Scientist: A tryptophan sits on a strand of our target, a thioredoxin from Micromonosporaceae, and the binder facing it is a nanobody.

The target sequence is: MTLLAYFSAPWCAPCRKFGPLLTAEAQARGLSVQRFDVDRDARTSAQNGITSVPTVLVWRDGQVVDRFGQLPPAALRERLEAACGR

The starting nanobody, numbered sequentially rather than by an antibody scheme, is: QVQLQESGGGLVQAGGSLRLSCAASGHTDDIVIMGWFRQAPGKEREFVGAIIPIDGKTSYADSVKDRFTISRDNAKNTVYLEMNNLKPEDTAVYYCAALDILDILRSGLDAYGYWGQGTQVTVSS

This is the structural model for those sequences.
């Protein structure tokens, strides 16, 4: 079971392009995505060490296995293939 | 803080069915996974199944696959465990657990930061 925790903000211009890309690529692989707004979830963001947006934490089988920011499509696909355990 | 309250446990004959409920209250916005666990007398607590509330995806232990179903009612902040074709070996205390995004950096059972009190399920032969 894999979950992507996606941290963003309304003021984050890069998030406008990255968010839809992340969602589409995750859906294509059956990966769940849950979004967090760093302004509304400030305690959560701070405790997870989120210092910039966009940021993605990949949780799989009880552990965070990856952490990354904005990526171009090919690099994103590679990270999400690894998140599937492949 | 999150509080979890299980209900629906009881005594049932082998081959029967039972539905457990787990109601979540408090600050539930950060809960990302809800899990069901069980502990039989003299045994370690074991995973039964889990659900991701945001999209309803589920995962099950092999021992209960095809007999147990996890579902959700997000309007009530409640998850369910439907148990069908119950066997005496399903006898255990069943626990609901929640994984908070704050706990996502922990591992194993420690990742589940909130637990219910448990509800007893007894399957007679």
């Amino acid at each position: 079971m894999t979950l992507l925790a996606y941290f963003s903000a309304p003021w984050c211009a890069p998030c406008r392009k990255f968010g839809p890309l992340l969602t589409a690529e995750a859906q294509a692989r059956g990966l769940s995505v849950q979004r967090f707004d760093v302004d509304r979830d400030a305690r959560t963001s701070a405790q997870n060490g989120i210092t910039s947006v966009p940021t993605v934490l990949v949780w799989r089988d009880g552990q965070v296995v990856d952490r990354f920011g904005q990526l171009p499509p090919a690099a994103l696909r590679e990270r999400l293939e690894a998140a599937c355990g492949r | 803080q999150v509080q979890l309250q299980e209900s629906g446990g009881g005594l049932v004959q082998a081959g029967g069915s039972l539905r457990l409920s787990c109601a979540a209250s408090g600050h539930t916005d950060d809960i990302v996974i809800m899990g069901w666990f069980r502990q039989a007398p003299g045994k370690e607590r074991e995973f039964v199944g889990a659900i991701i509330p945001i999209d309803g995806k589920t995962s099950y232990a092999d021992s209960v696959k095809d007999r147990f179903t996890i579902s959700r009612d997000n309007a009530k902040n409640t998850v369910y465990l439907e148990m069908n074709n119950l066997k005496p070996e399903d006898t255990a205390v069943y626990y609901c657990a929640a994984l908070d995004i704050l706990d996502i950096l922990r591992s194993g059972l420690d990742a589940y930061g909130y637990w219910g009190q448990g509800t007893q399920v007894t399957v007679s032969s």

Colleague: That is target Trp59, which meets the binder's CDR1 and CDR3 loops. Nothing here is measured: all structures and binding effects are computed predictions.

Scientist: Can changing CDR3 isoleucine 101 to leucine be regarded as beneficial?

Colleague: No, it is predicted to be detrimental. The side chain keeps target Phe36 but trades Thr44 for Phe7, and contacts elsewhere with target Met1, Gly30 and Val64 disappear. Leucine is similarly hydrophobic, so its different branching may shift the fit.

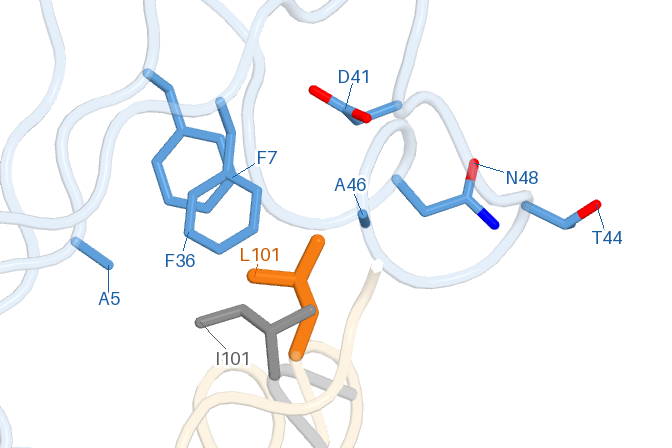
Isoleucine 101 (gray) to leucine (orange), with target residues including Phe7, Phe36 and Thr44 in blue. These views use one predicted model apiece and draw its polar contacts as dashes; the text follows the consensus of the predictions, so the two can differ.

Scientist: Tell me whether aspartate 30 to lysine in CDR1, with leucine 99 to lysine in CDR3, affects binding.

Colleague: It seems to: predicted binding weakens. Binder Asp30 lies near the like-charged target Asp41 but hydrogen-bonds to Thr44; lysine only grazes both. Binder Lys99 still rests on target Trp59, while contacts with target Gln34, Met1 and Val64 go. Neither edit can be blamed alone.

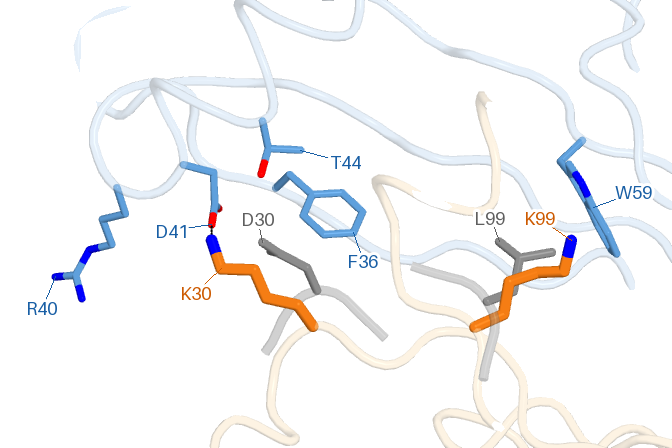
Aspartate 30 and leucine 99, each to lysine, with target Asp41, Thr44 and Trp59.

Scientist: How does aspartate 30 to isoleucine, with CDR2 isoleucine 54 to methionine, alter the interaction?

Colleague: The modelled interaction is diminished. Methionine settles against target Val33 and Gln34, which its predecessor hardly reaches. But position 30 gives up its hydrogen bond and finds no stable partner, and binder Ile104 leaves target Val64. Those losses may outweigh the gain.

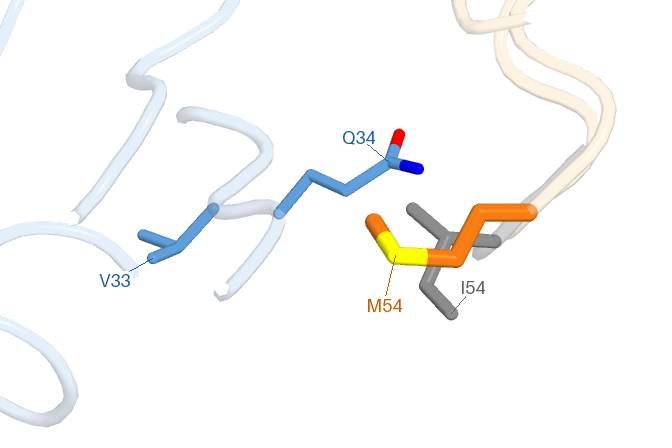
Isoleucine 54 to methionine beside target Val33 and Gln34.

Scientist: Does CDR2 alanine 50 to threonine, with CDR3 serine 107 to proline, hurt binding?

Colleague: No, it is predicted to help, and this variant becomes the working design. Direct contacts don't explain it: binder positions 50 and 33 both loosen from target Met1, and position 107 loses its faint touch on target Gly62 and Gln63. However, binder Ile101 gains a backbone hydrogen bond to target Asn48. Proline may favorably stiffen the loop, though neither edit is tested alone.

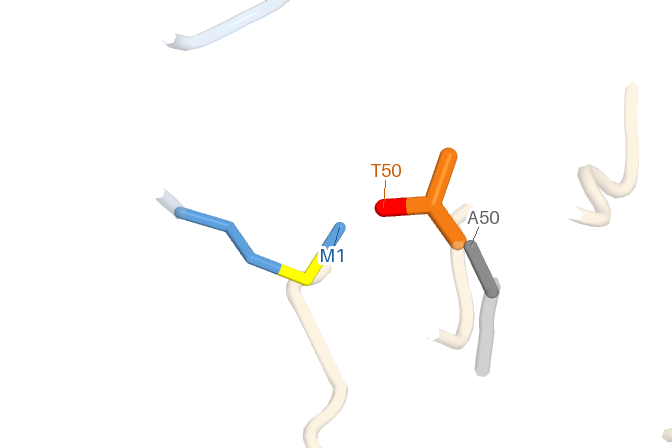
Alanine 50 to threonine beside target Met1.

Scientist: Does the variant with CDR3 leucine 102 to tyrosine lose affinity?

Colleague: No, it gains predicted affinity, so tyrosine joins the working design. Leucine lies against Arg43, Thr44 and Gln47 on the target helix, with a backbone hydrogen bond to Gln47. Tyrosine keeps that packing and hydrogen-bonds to both Arg43 and Gln47. A ring with a hydroxyl plausibly suits this polar surface.

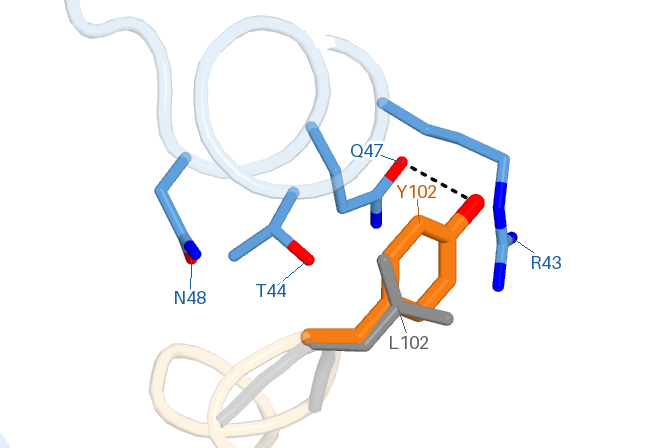
Leucine 102 to tyrosine with target Arg43, Thr44 and Gln47.

Scientist: Is isoleucine 101 to glutamate, with isoleucine 104 to phenylalanine, both in CDR3, beneficial?

Colleague: No, it is computed to be highly detrimental. Glutamate hydrogen-bonds to target Thr44 but loses Phe7, which Ile101 now reaches, and brings negative charge near Asp41. Phenylalanine keeps target Trp59 but leaves Val64 for Leu3, Ala5, Phe36 and Asn48. Repulsion, a partly buried charge or the bulky ring could outweigh the added contacts.

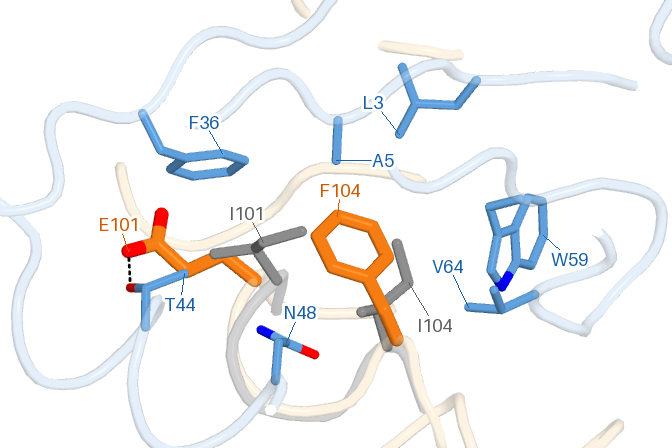
Isoleucine 101 to glutamate and isoleucine 104 to phenylalanine, with target Phe36, Thr44, Asn48 and Trp59.

Scientist: Tell me whether CDR3 tyrosine 112 to tryptophan affects binding.

Colleague: It seems to: predicted binding weakens sharply, and the nanobody cannot be placed reliably. Tyrosine only brushes target Trp59, so its contacts don't explain such a large loss.

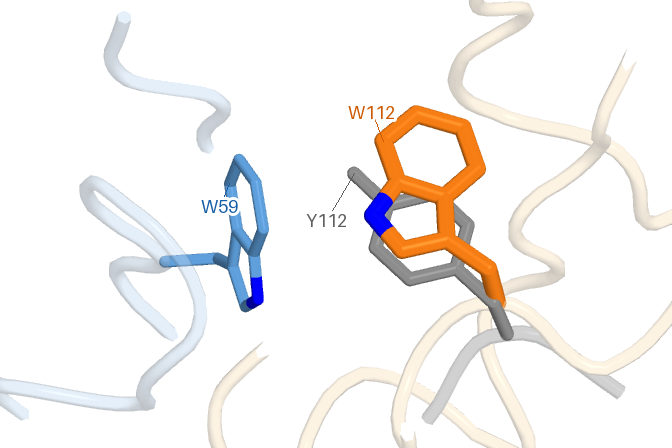
Tyrosine 112 to tryptophan beside target Trp59.

Scientist: State how CDR1 valine 32 to glycine, with CDR3 glycine 108 to asparagine, alters the interaction.

Colleague: It is greatly diminished in the prediction, with no trustworthy arrangement. Valine covers target Leu3, Gln34 and Phe36, which glycine has no side chain to do. Binder Gly108 just skims target Gly62, but may allow a turn that asparagine strains. Either edit could be responsible.

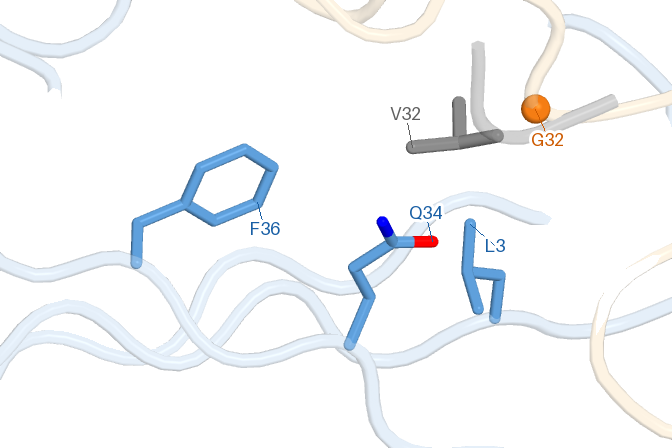
Valine 32 to glycine with target Leu3, Gln34 and Phe36.

Scientist: Does isoleucine 104 to tryptophan hurt binding?

Colleague: Yes, predicted binding suffers badly. Isoleucine nestles against target Trp59 and Val64, whereas the variant's placement is uncertain. The large indole probably doesn't fit that hydrophobic patch.

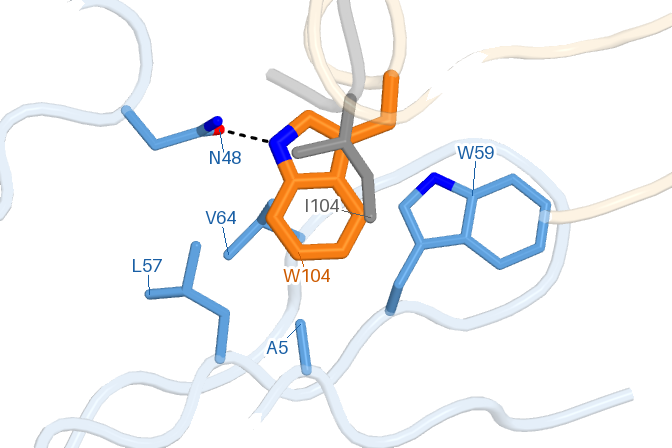
Isoleucine 104 to tryptophan with target Leu57, Trp59 and Val64.

Scientist: Does the variant with CDR2 isoleucine 52 to serine lose affinity?

Colleague: Yes, a large loss is expected. Isoleucine spans target Met1, Leu3 and Ser32, and no convincing complex emerges with serine. A short polar side chain presumably cannot cover this mostly greasy surface.

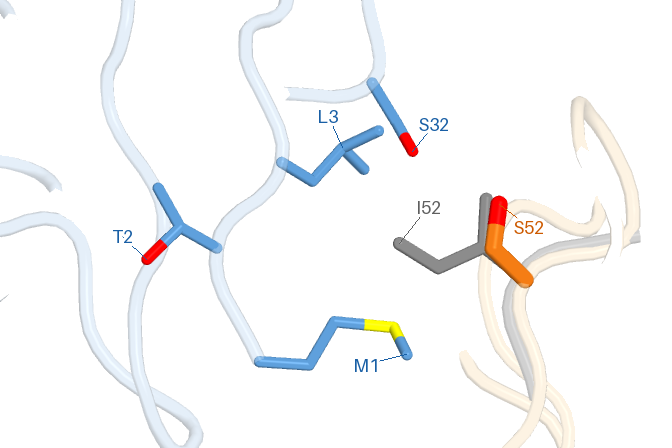
Isoleucine 52 to serine with target Met1, Leu3 and Ser32.

Scientist: Can aspartate 30 to asparagine, with tyrosine 102 to alanine, count as beneficial?

Colleague: No, it is predicted to be roughly inconsequential, so the working design stands. Asparagine turns the like-charge pairing with target Asp41 into a hydrogen bond. Alanine keeps target Thr44 but gives up Arg43 and Gln47, and binder Leu99 slips off target Trp59. A gain and a loss may cancel.

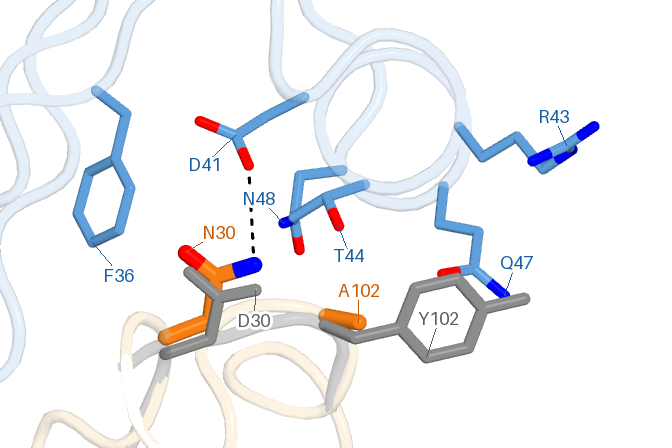
Aspartate 30 to asparagine and tyrosine 102 to alanine, with target Asp41, Arg43, Thr44 and Gln47.

Scientist: Does CDR2 aspartate 55 to glutamate, with isoleucine 101 to leucine, affect binding?

Colleague: Apparently so: modelled binding weakens greatly, leaving the new contacts unresolved. Aspartate hydrogen-bonds to target Ser32, and the longer glutamate might overshoot. Yet leucine, already unfavorable in the starting design, could account for the loss by itself.

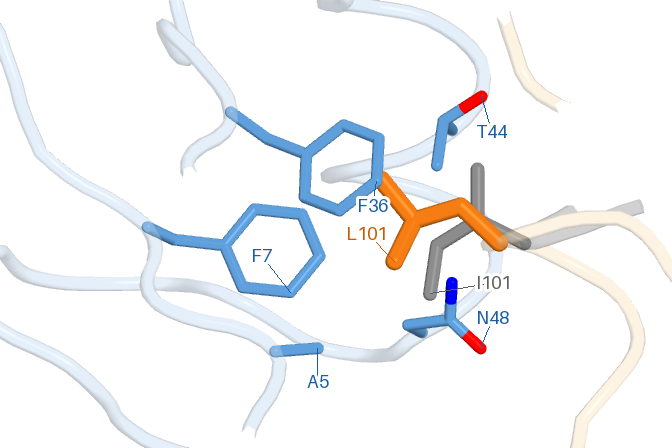
Isoleucine 101 to leucine, with the variant laid onto the earlier design's pose, near target Phe7, Phe36 and Thr44.

Scientist: State how tyrosine 102 to aspartate, with CDR3 leucine 105 to serine, alters the interaction.

Colleague: The computed interaction is diminished. Aspartate replaces tyrosine's hydrogen bonds with a salt bridge to target Arg43 and a hydrogen bond to Thr44. Serine scarcely reaches target Asn48 and Val64, where leucine packs. Binder Val32 also loses target Phe36, and binder Ile101 loses target Phe7. The charge pair seemingly cannot repay the lost packing.

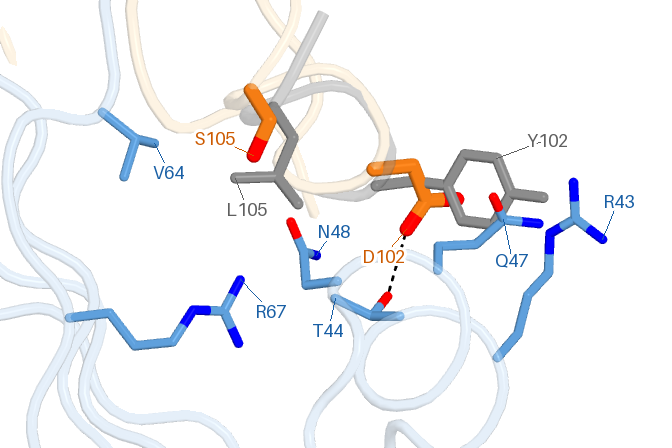
Tyrosine 102 to aspartate and leucine 105 to serine, with target Arg43, Thr44, Asn48 and Val64.

Scientist: Does isoleucine 101 to leucine alone hurt the present working design?

Colleague: Yes, it severely hurts predicted binding. Isoleucine sits against target Phe7, Phe36 and Thr44, with a backbone hydrogen bond to Asn48; leucine yields no dependable placement. This suggests that shape matters here, perhaps specifically the branch next to the backbone.

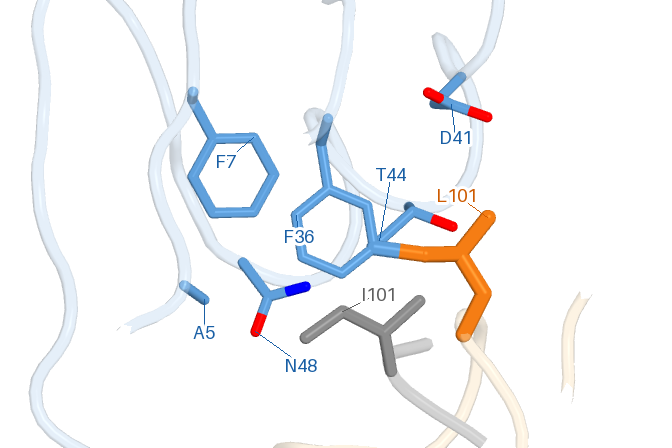
Isoleucine 101 to leucine with target Phe7, Phe36, Thr44 and Asn48.

Scientist: Does the aspartate 30 to tryptophan variant lose affinity?

Colleague: Yes, predicted affinity falls. Tryptophan removes the like charge near target Asp41, and both leans on and hydrogen-bonds to that residue. These contacts look favorable and leave the loss unexplained.

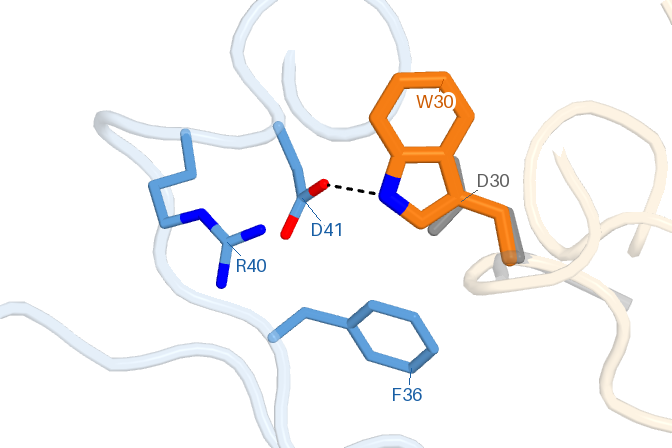
Aspartate 30 to tryptophan with target Phe36, Arg40 and Asp41.

Scientist: Can tyrosine 102 to histidine, with isoleucine 104 to tryptophan, be considered beneficial?

Colleague: No, it is predicted to be strongly detrimental. No reliable structure shows what replaces tyrosine's bonds to the target helix or isoleucine's fit against target Trp59 and Val64. Tryptophan is very damaging alone, so this says little about histidine.

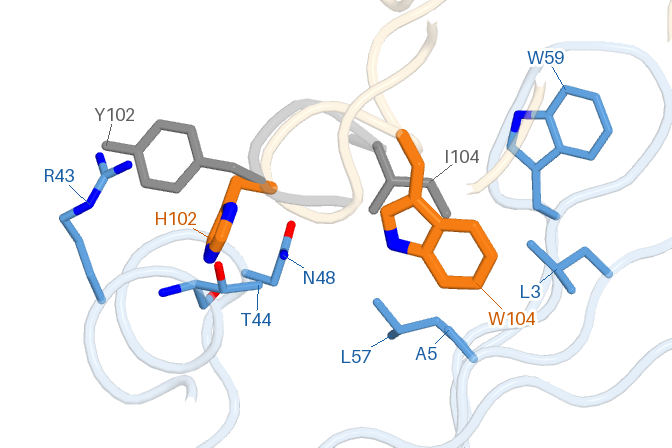
Tyrosine 102 to histidine and isoleucine 104 to tryptophan, laid onto the earlier design's pose, with target Arg43, Thr44 and Trp59.

Scientist: Tell me whether isoleucine 104 to serine affects binding.

Colleague: It seems to: computed binding drops steeply, with no settled complex. Serine probably leaves target Trp59 and Val64 without a hydrophobic partner. Since tryptophan also fares badly, this spot appears to need a medium-sized nonpolar side chain.

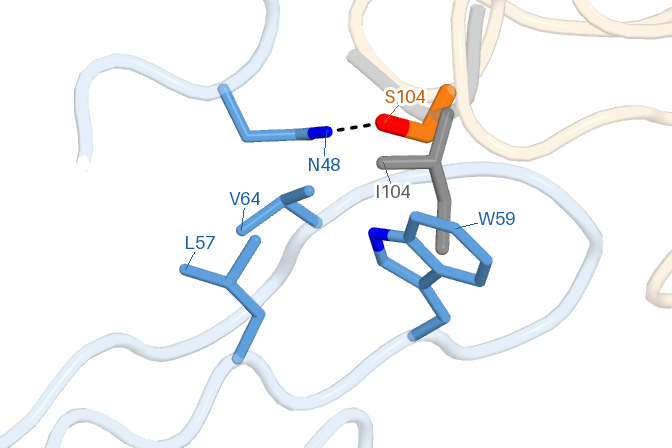
Isoleucine 104 to serine with target Leu57, Trp59 and Val64.

Scientist: Which design is best overall?

Colleague: The one carrying alanine 50 to threonine, serine 107 to proline and leucine 102 to tyrosine. It is predicted to bind far better than the start, with moderate confidence in its interface.

Its sequence is: QVQLQESGGGLVQAGGSLRLSCAASGHTDDIVIMGWFRQAPGKEREFVGTIIPIDGKTSYADSVKDRFTISRDNAKNTVYLEMNNLKPEDTAVYYCAALDIYDILRPGLDAYGYWGQGTQVTVSS

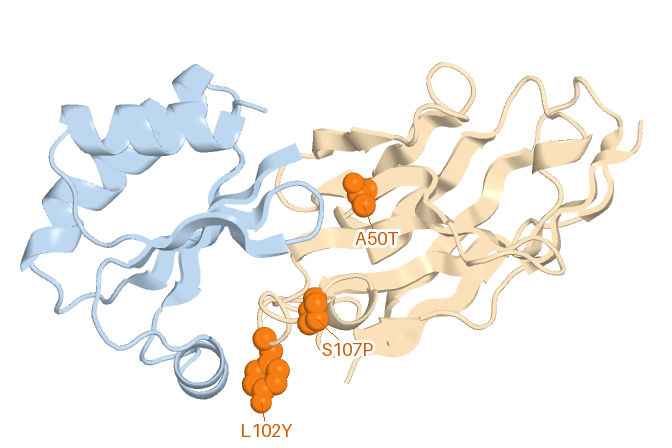
The final complex, with the target pale blue, the binder pale orange and side chains that differ from the start as orange spheres.

Scientist: So what does this target want from a binder?

Colleague: The predictions favor closely fitted aliphatic side chains over its strands: binder Ile101 on target Phe7 and Phe36, Ile104 on target Trp59 and Val64, and Ile52 on target Met1 and Leu3. Binder Val32 and Leu105 probably contribute, though that evidence comes from paired edits. Against the polar helix, they favor tyrosine over leucine at binder position 102, offering hydrogen bonds as well as packing. They also favor binder Thr50 and Pro107 together.

They disfavor serine at binder positions 52 or 104, tryptophan at 30, 104 or 112, and even leucine at 101. Negative charge at 101 is suspect too, and a new salt bridge or broader contact is no promise of improvement when existing packing is lost.